Q: The target is a YwqK family antitoxin from a Leptospira toxin-antitoxin system.

Target sequence: MELSEDSNHFLLYQGKPLTGILVQKSPILLEIYETEFYKGVPHGRYTTKKENGTLMEERNVRYGQKHGKQISYFENGNLRQKSEFDNGKPIGESIDYFDNGQMATYQTFYDSGKPKVTKKWNKRGQIYLNHVFLETGESFGRPGSKLCDPIPEEEKNLP

Starting minibinder: MPSGAAGLSFRMRRFAGRLQILVFDGPVLVVISLPEDRRDDPRPDERYRLILAYLAELEPRVAGDPELRERLERIERIVRAIYAER

Modelled complex:
Amino acid sequence: MELSEDSNHFLLYQGKPLTGILVQKSPILLEIYETEFYKGVPHGRYTTKKENGTLMEERNVRYGQKHGKQISYFENGNLRQKSEFDNGKPIGESIDYFDNGQMATYQTFYDSGKPKVTKKWNKRGQIYLNHVFLETGESFGRPGSKLCDPIPEEEKNLP
Amino acid sequence: MPSGAAGLSFRMRRFAGRLQILVFDGPVLVVISLPEDRRDDPRPDERYRLILAYLAELEPRVAGDPELRERLERIERIVRAIYAER
């Protein structure tokens, strides 16, 4: 396989920008990477699997930027993390889990991509961080001691 | 592609918050794909250990080539910056 890069860092196969799926192995990490390319840039799906077939992560990219769902797994197959991006900007919900399936971190974002709500739990399911950020980046609230944070507008309107 | 000592060369590329390190070792290509943020690594401690061990194995092979040695040292600094616990 003849892979190279041009002066603009586009991935070339036999002198032409790659469109297709690049499969790469890491014999050091015992991993297999699959990356979709369009005209020399990562575009589409990206996965990492262990050589034994275990899926470790599946992500989506658009012209080299995070775009769409980003998902990773623990070795036991349980969901480790999920989030969503709009062309590099986090949107919707970002959730991390413990390996037992319990939620560890929950985060939402303003339209600007700045964090809005951040919650964290320990493995016993006890919340120890619950912050609400103003869109200016200033945060309010403390774990378990003070809950004077403004209620986010979307929580006020939930049924 | 022209090789450094013993057919060894390094390339790096970035996309979507990831860093790929490509180690060309004669006819063999070793790929190391890591996130730029340790928190996005599904097995950070194991990967860090394996990567550092591999880079240490390469160190004597580049000792006589100042350009390759500098590239390897830069790669090691980047890996340590991503994975060192904070």

A: All structures and binding changes here come from computer prediction, not measurement.

Q: The binder's Ser33 lies against target Tyr33 and hydrogen-bonds to target Tyr46. Would Ser33Lys leave it binding any differently?

A: Yes, far more weakly, by prediction. The model finds no reliable placement for the binder. A long, charged lysine probably cannot fit where a small hydroxyl meets two tyrosines.

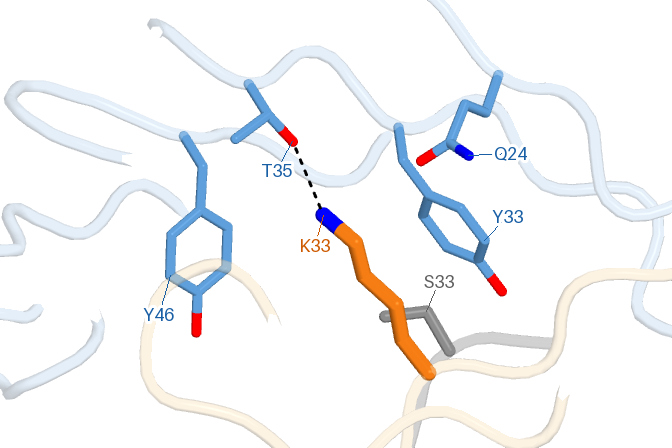
Ser33Lys near target Gln24, Tyr33, Thr35 and Tyr46, with the old side chain gray, the new one orange and target residues blue. Dashes in these pictures mark polar contacts in a single prediction; the text counts only contacts that most of the models share.

Q: In a binder loop, Arg39 hydrogen-bonds through its backbone to target Arg80. How does Arg39Leu affect binding strength?

A: Predicted binding strength decreases. Leucine keeps that backbone bond, so the contacts don't explain the loss.

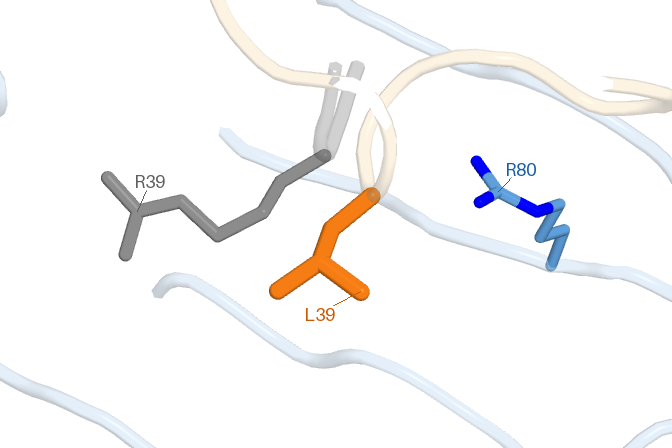
Arg39Leu beside target Arg80.

Q: Tyr54, on the binder's helix, rests against target Ile28. What's the likely effect of Tyr54Met?

A: Likely a large loss in binding, with no dependable docked arrangement. Methionine is hydrophobic too, so tyrosine seems to supply more than a greasy contact.

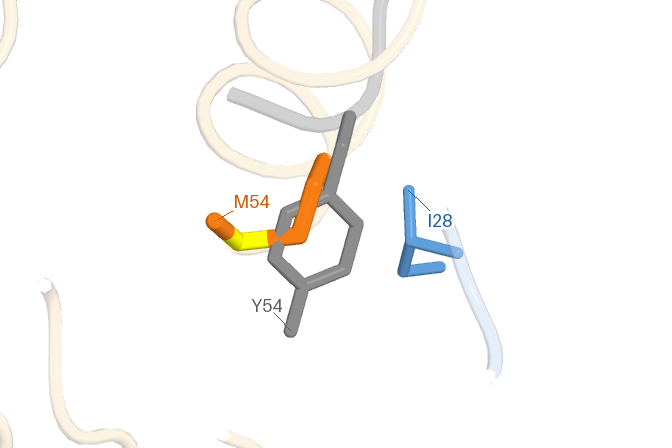
Tyr54Met beside target Ile28.

Q: The binder's loop residue Pro42 touches target Met56. Does Pro42Ile leave affinity intact?

A: No, predicted affinity drops. The binder shifts, and isoleucine finds no lasting partner. Binder Ala16 loses its contacts with target Gly64 and Lys66, and Arg39 its bond to target Arg80. Proline's rigid ring may hold the loop in a shape that seats the binder.

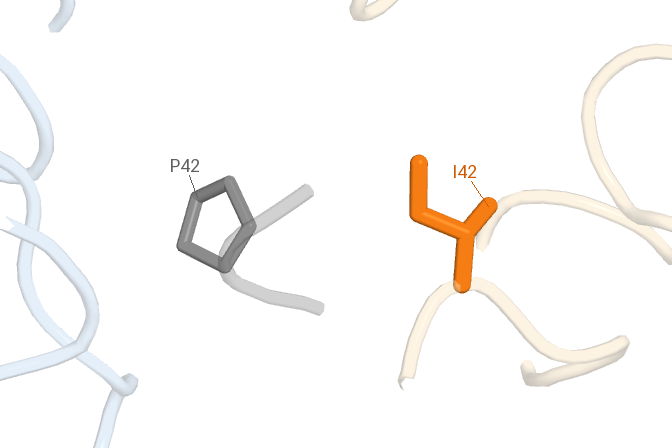
Pro42Ile, with the earlier binder overlaid on the new pose.

Q: Ala16, in the binder's turn between two strands, touches target Val61 and Lys66 and shares a backbone hydrogen bond with Gly64. Does Ala16Leu push affinity up or down?

A: Down, and sharply, in the prediction. Leucine now sits against target Thr35, Pro42, Tyr46 and Val61. The Gly64 bond is gone, as is binder Ser33's bond to Tyr46. The bulk probably displaces the turn, pushing into the patch that binder Phe15 uses.

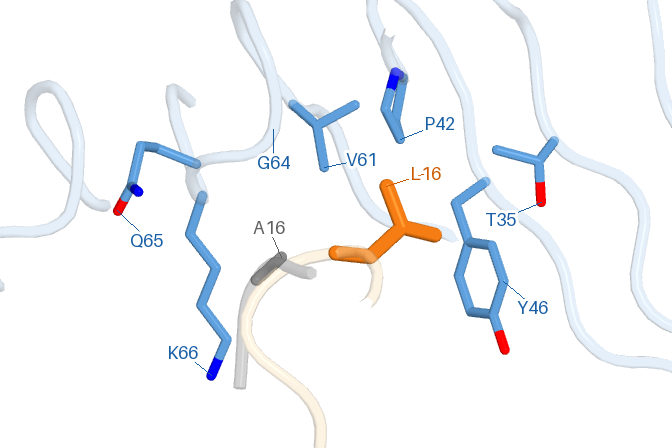
Ala16Leu among target Thr35, Pro42, Tyr46, Val61, Gly64 and Lys66.

Q: With the same alanine still against target Val61, Gly64 and Lys66, what is the net effect of Ala16Gly?

A: A predicted net gain, so this becomes the best design so far. Glycine gives up the packing but keeps the backbone bond to Gly64. Its flexibility and lack of a side chain may let the turn settle more comfortably.

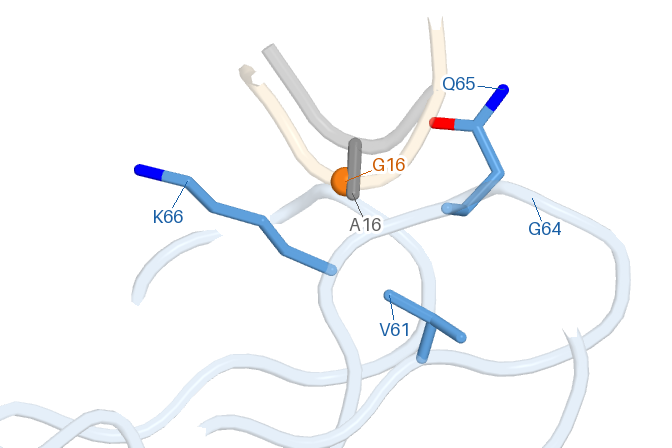
Ala16Gly near target Val61, Gly64, Gln65 and Lys66.

Q: Back at binder Tyr54, which leans on target Ile28, would Tyr54Phe bind any differently from the best design so far?

A: Yes, it is predicted to bind far more weakly, and its placement becomes uncertain. Only the hydroxyl is removed, which suggests that group matters, although the contacts show no target partner for it.

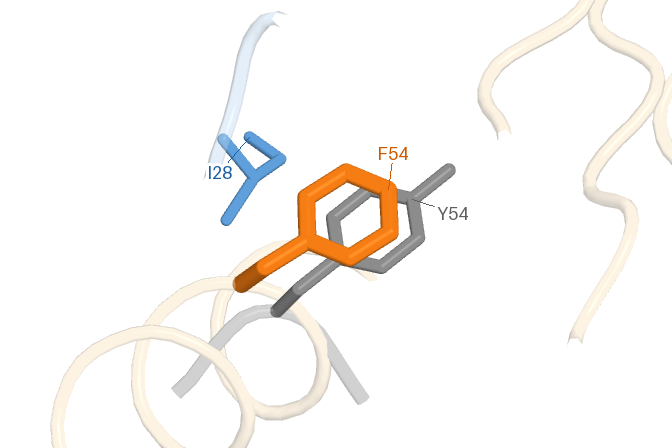
Tyr54Phe beside target Ile28.

Q: Val30, on the binder's third strand, contacts target Pro27 and Ile28. What is the impact of Val30Leu?

A: Predicted binding strength is essentially unaffected, and valine stays. Leucine meets the same two residues, so this nonpolar loop seems to accept either size.

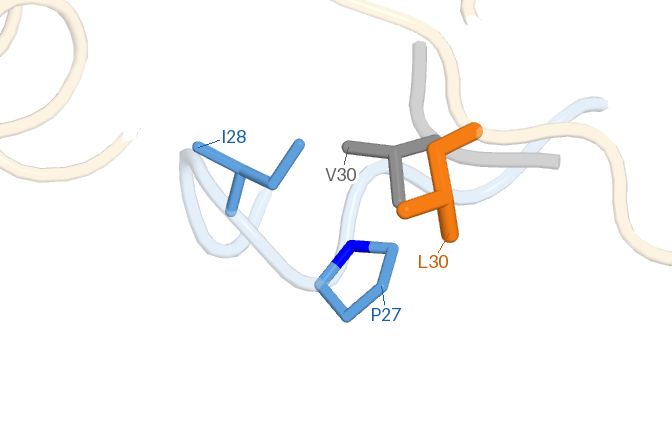
Val30Leu against target Pro27 and Ile28.

Q: Next door, binder Val31 presses on target Gln24 and Tyr33, and its backbone bonds to Ser26. What's the likely effect of Val31Ala?

A: Likely a gain in binding, and it joins Ala16Gly in the best design so far. Alanine keeps the Ser26 and Tyr33 contacts, leaves Gln24, and adds a backbone-to-backbone bond with target Lys25. Binder Ser33 gains a backbone bond to target Tyr33, while binder Pro42 and Ile51 reach target Glu57 and Leu29, respectively. The smaller side chain probably lets the two proteins' strands draw closer.

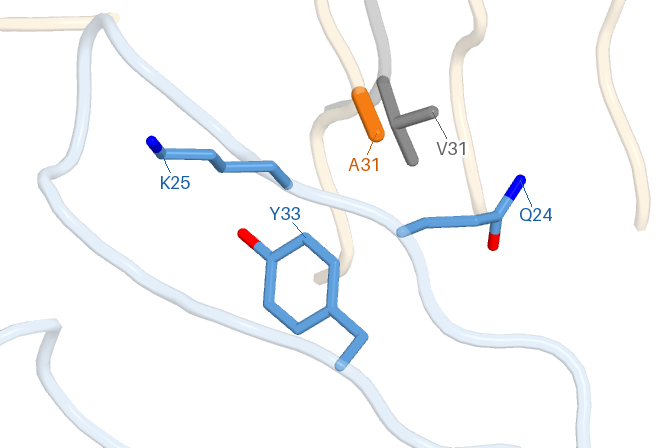
Val31Ala near target Gln24, Lys25 and Tyr33.

Q: The backbone of binder Arg39 now bonds to both target Arg80 and Gln81. Does Arg39Leu leave affinity intact in this setting?

A: No, predicted affinity drops steeply, more than before, and no convincing complex emerges. Arginine may help maintain the loop's shape, but its backbone contacts alone don't show why.

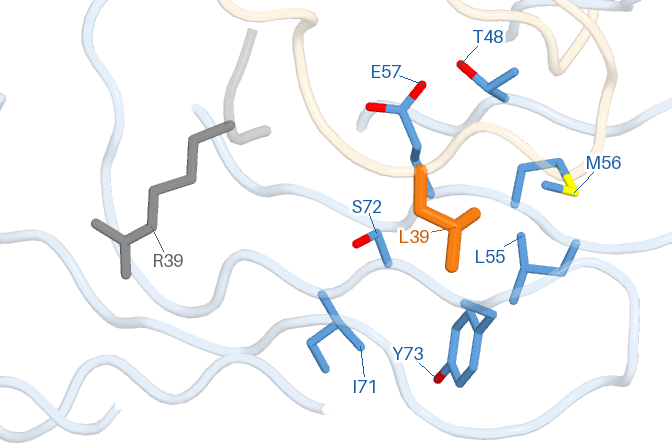
Arg39Leu overlaid on the earlier design's pose, near target Thr48, Met56, Glu57 and Tyr73.

Q: Arg13, on the binder's first strand, forms a salt bridge with target Glu5. Does Arg13Leu move affinity up or down?

A: Down, as modelled. The salt bridge disappears, and leucine only grazes target Phe37. The likely trouble is giving up a contact with little to replace it.

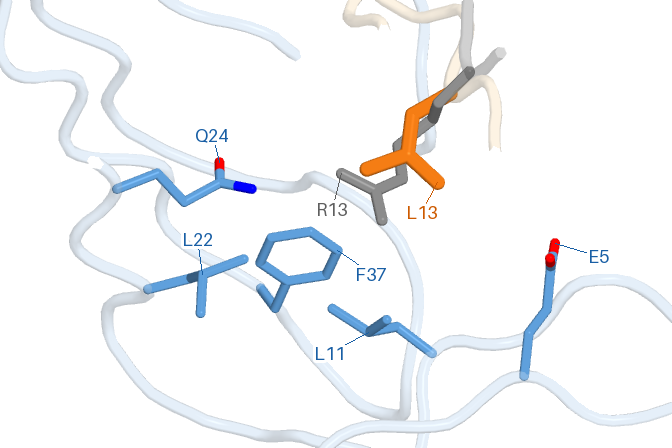
Arg13Leu near target Glu5, Leu11 and Phe37.

Q: Binder Phe15 nestles against target Thr35, Pro42, Tyr46 and Gly64. What is the net effect of Phe15Met?

A: A large predicted loss. Methionine keeps Thr35 and Pro42 and reaches Phe37, but leaves Tyr46 and Gly64. Binder Gln20 gains a bond to target Gln24, while the binder's own Pro42 parts from target Glu57. A broad aromatic ring probably covers this patch better than a thin, flexible chain.

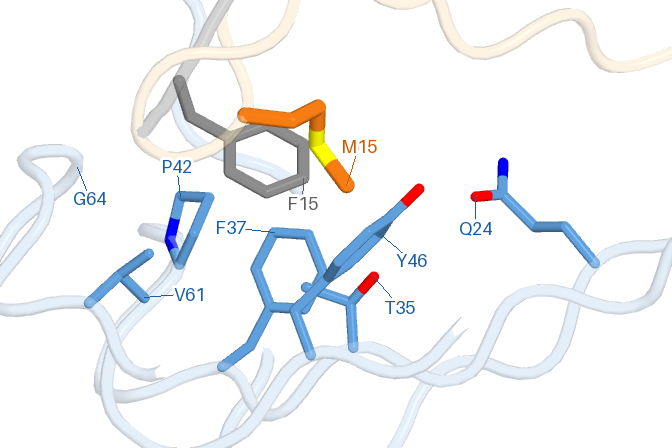
Phe15Met among target Thr35, Phe37, Pro42, Tyr46 and Gly64.

Q: Returning to binder Arg13 and its salt bridge with target Glu5, would Arg13Trp change binding?

A: No, hardly at all in the prediction, so arginine is kept. Tryptophan settles on target Leu11, which may offset the lost salt bridge. Elsewhere, binder Arg43 comes against target Glu31 but also nears the like-charged Lys50.

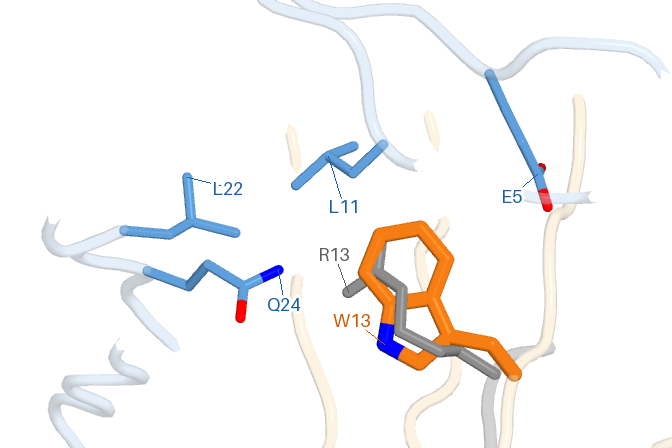
Arg13Trp near target Glu5, Leu11, Leu22 and Gln24.

Q: Binder Asp40 makes a salt bridge with target Lys66, a hydrogen bond to Gln81 and a backbone bond to Arg59. What does Asp40Pro do to binding strength?

A: Computed binding strength decreases. Proline merely brushes target Arg80. Binder Arg39 and Asp41 lose their bonds to Arg80, and Arg11 its salt bridge with target Glu5. New contacts, from binder Gly16 and Arg18 to target Arg59 and from Arg13 to target Phe37, apparently don't compensate. Proline has no charge for this basic patch and may also reshape the loop.

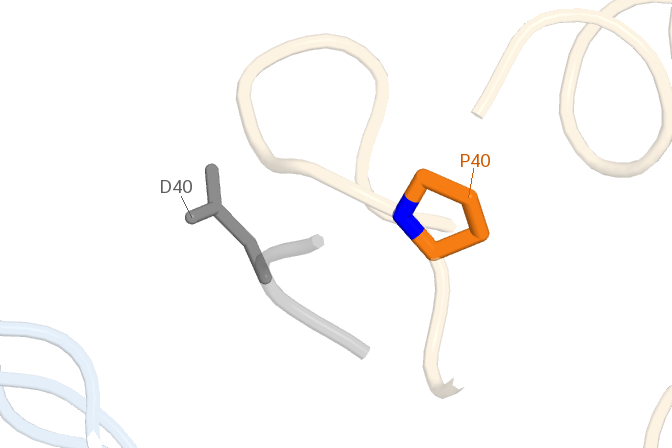
Asp40Pro, with the earlier binder superimposed on the new pose.

Q: Binder Phe15 still sits on target Thr35, Pro42, Tyr46 and Gly64. What's the likely effect of Phe15Trp?

A: Likely no real change in binding, so phenylalanine remains. Tryptophan keeps all those contacts and adds target Val61. Binder Gln20 bonds to target Gln24, and Arg43 trades its bond to target Leu29's backbone for contact with Met56. Either aromatic ring seems to suit the patch.

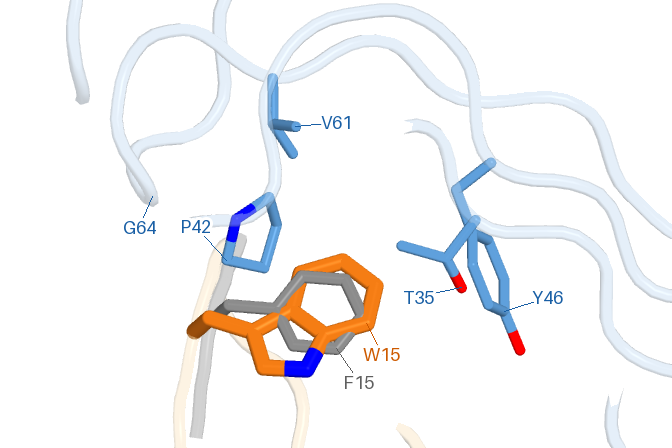
Phe15Trp among target Thr35, Pro42, Tyr46, Val61 and Gly64.

Q: Which design comes out best overall?

A: The one carrying Ala16Gly+Val31Ala, predicted to bind far better than the start.

Final sequence: MPSGAAGLSFRMRRFGGRLQILVFDGPVLVAISLPEDRRDDPRPDERYRLILAYLAELEPRVAGDPELRERLERIERIVRAIYAER

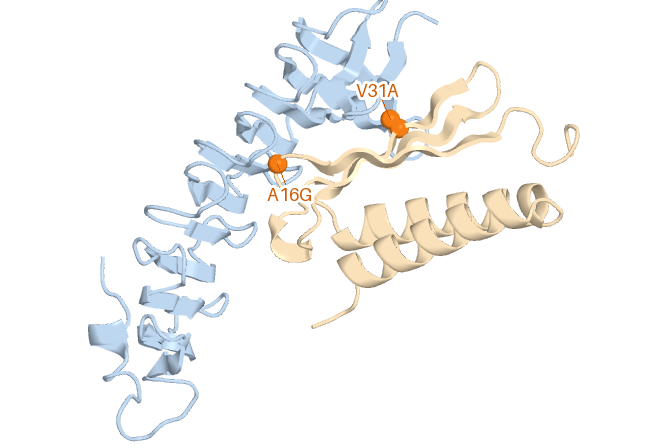
The final complex, with the target pale blue, the binder pale orange and the mutated side chains as orange spheres.

Q: What does this target want from a binder?

A: The predictions favor small residues where the backbones meet: glycine at binder position 16 against target Gly64, and alanine at 31 against target Lys25 and Ser26. They also favor serine at 33 by the target's tyrosines, an aromatic ring at 15 over target Thr35, Pro42 and Tyr46, and tyrosine at 54 by target Ile28. The binder's loop does best with Arg39, Pro42 and an acidic Asp40 facing target Lys66.

Binder Arg11, Arg18, Arg43 and Arg47 pair with target glutamates, and Leu50 and Ile51 cover target Leu29, though no step tests them. Position 30 accepts valine or leucine, and 13 arginine or tryptophan.

The predictions argue against bulk at 16, lysine at 33, methionine at 15, leucine at 13, methionine or even phenylalanine at 54, and the loop mutations tried at 39, 40 and 42.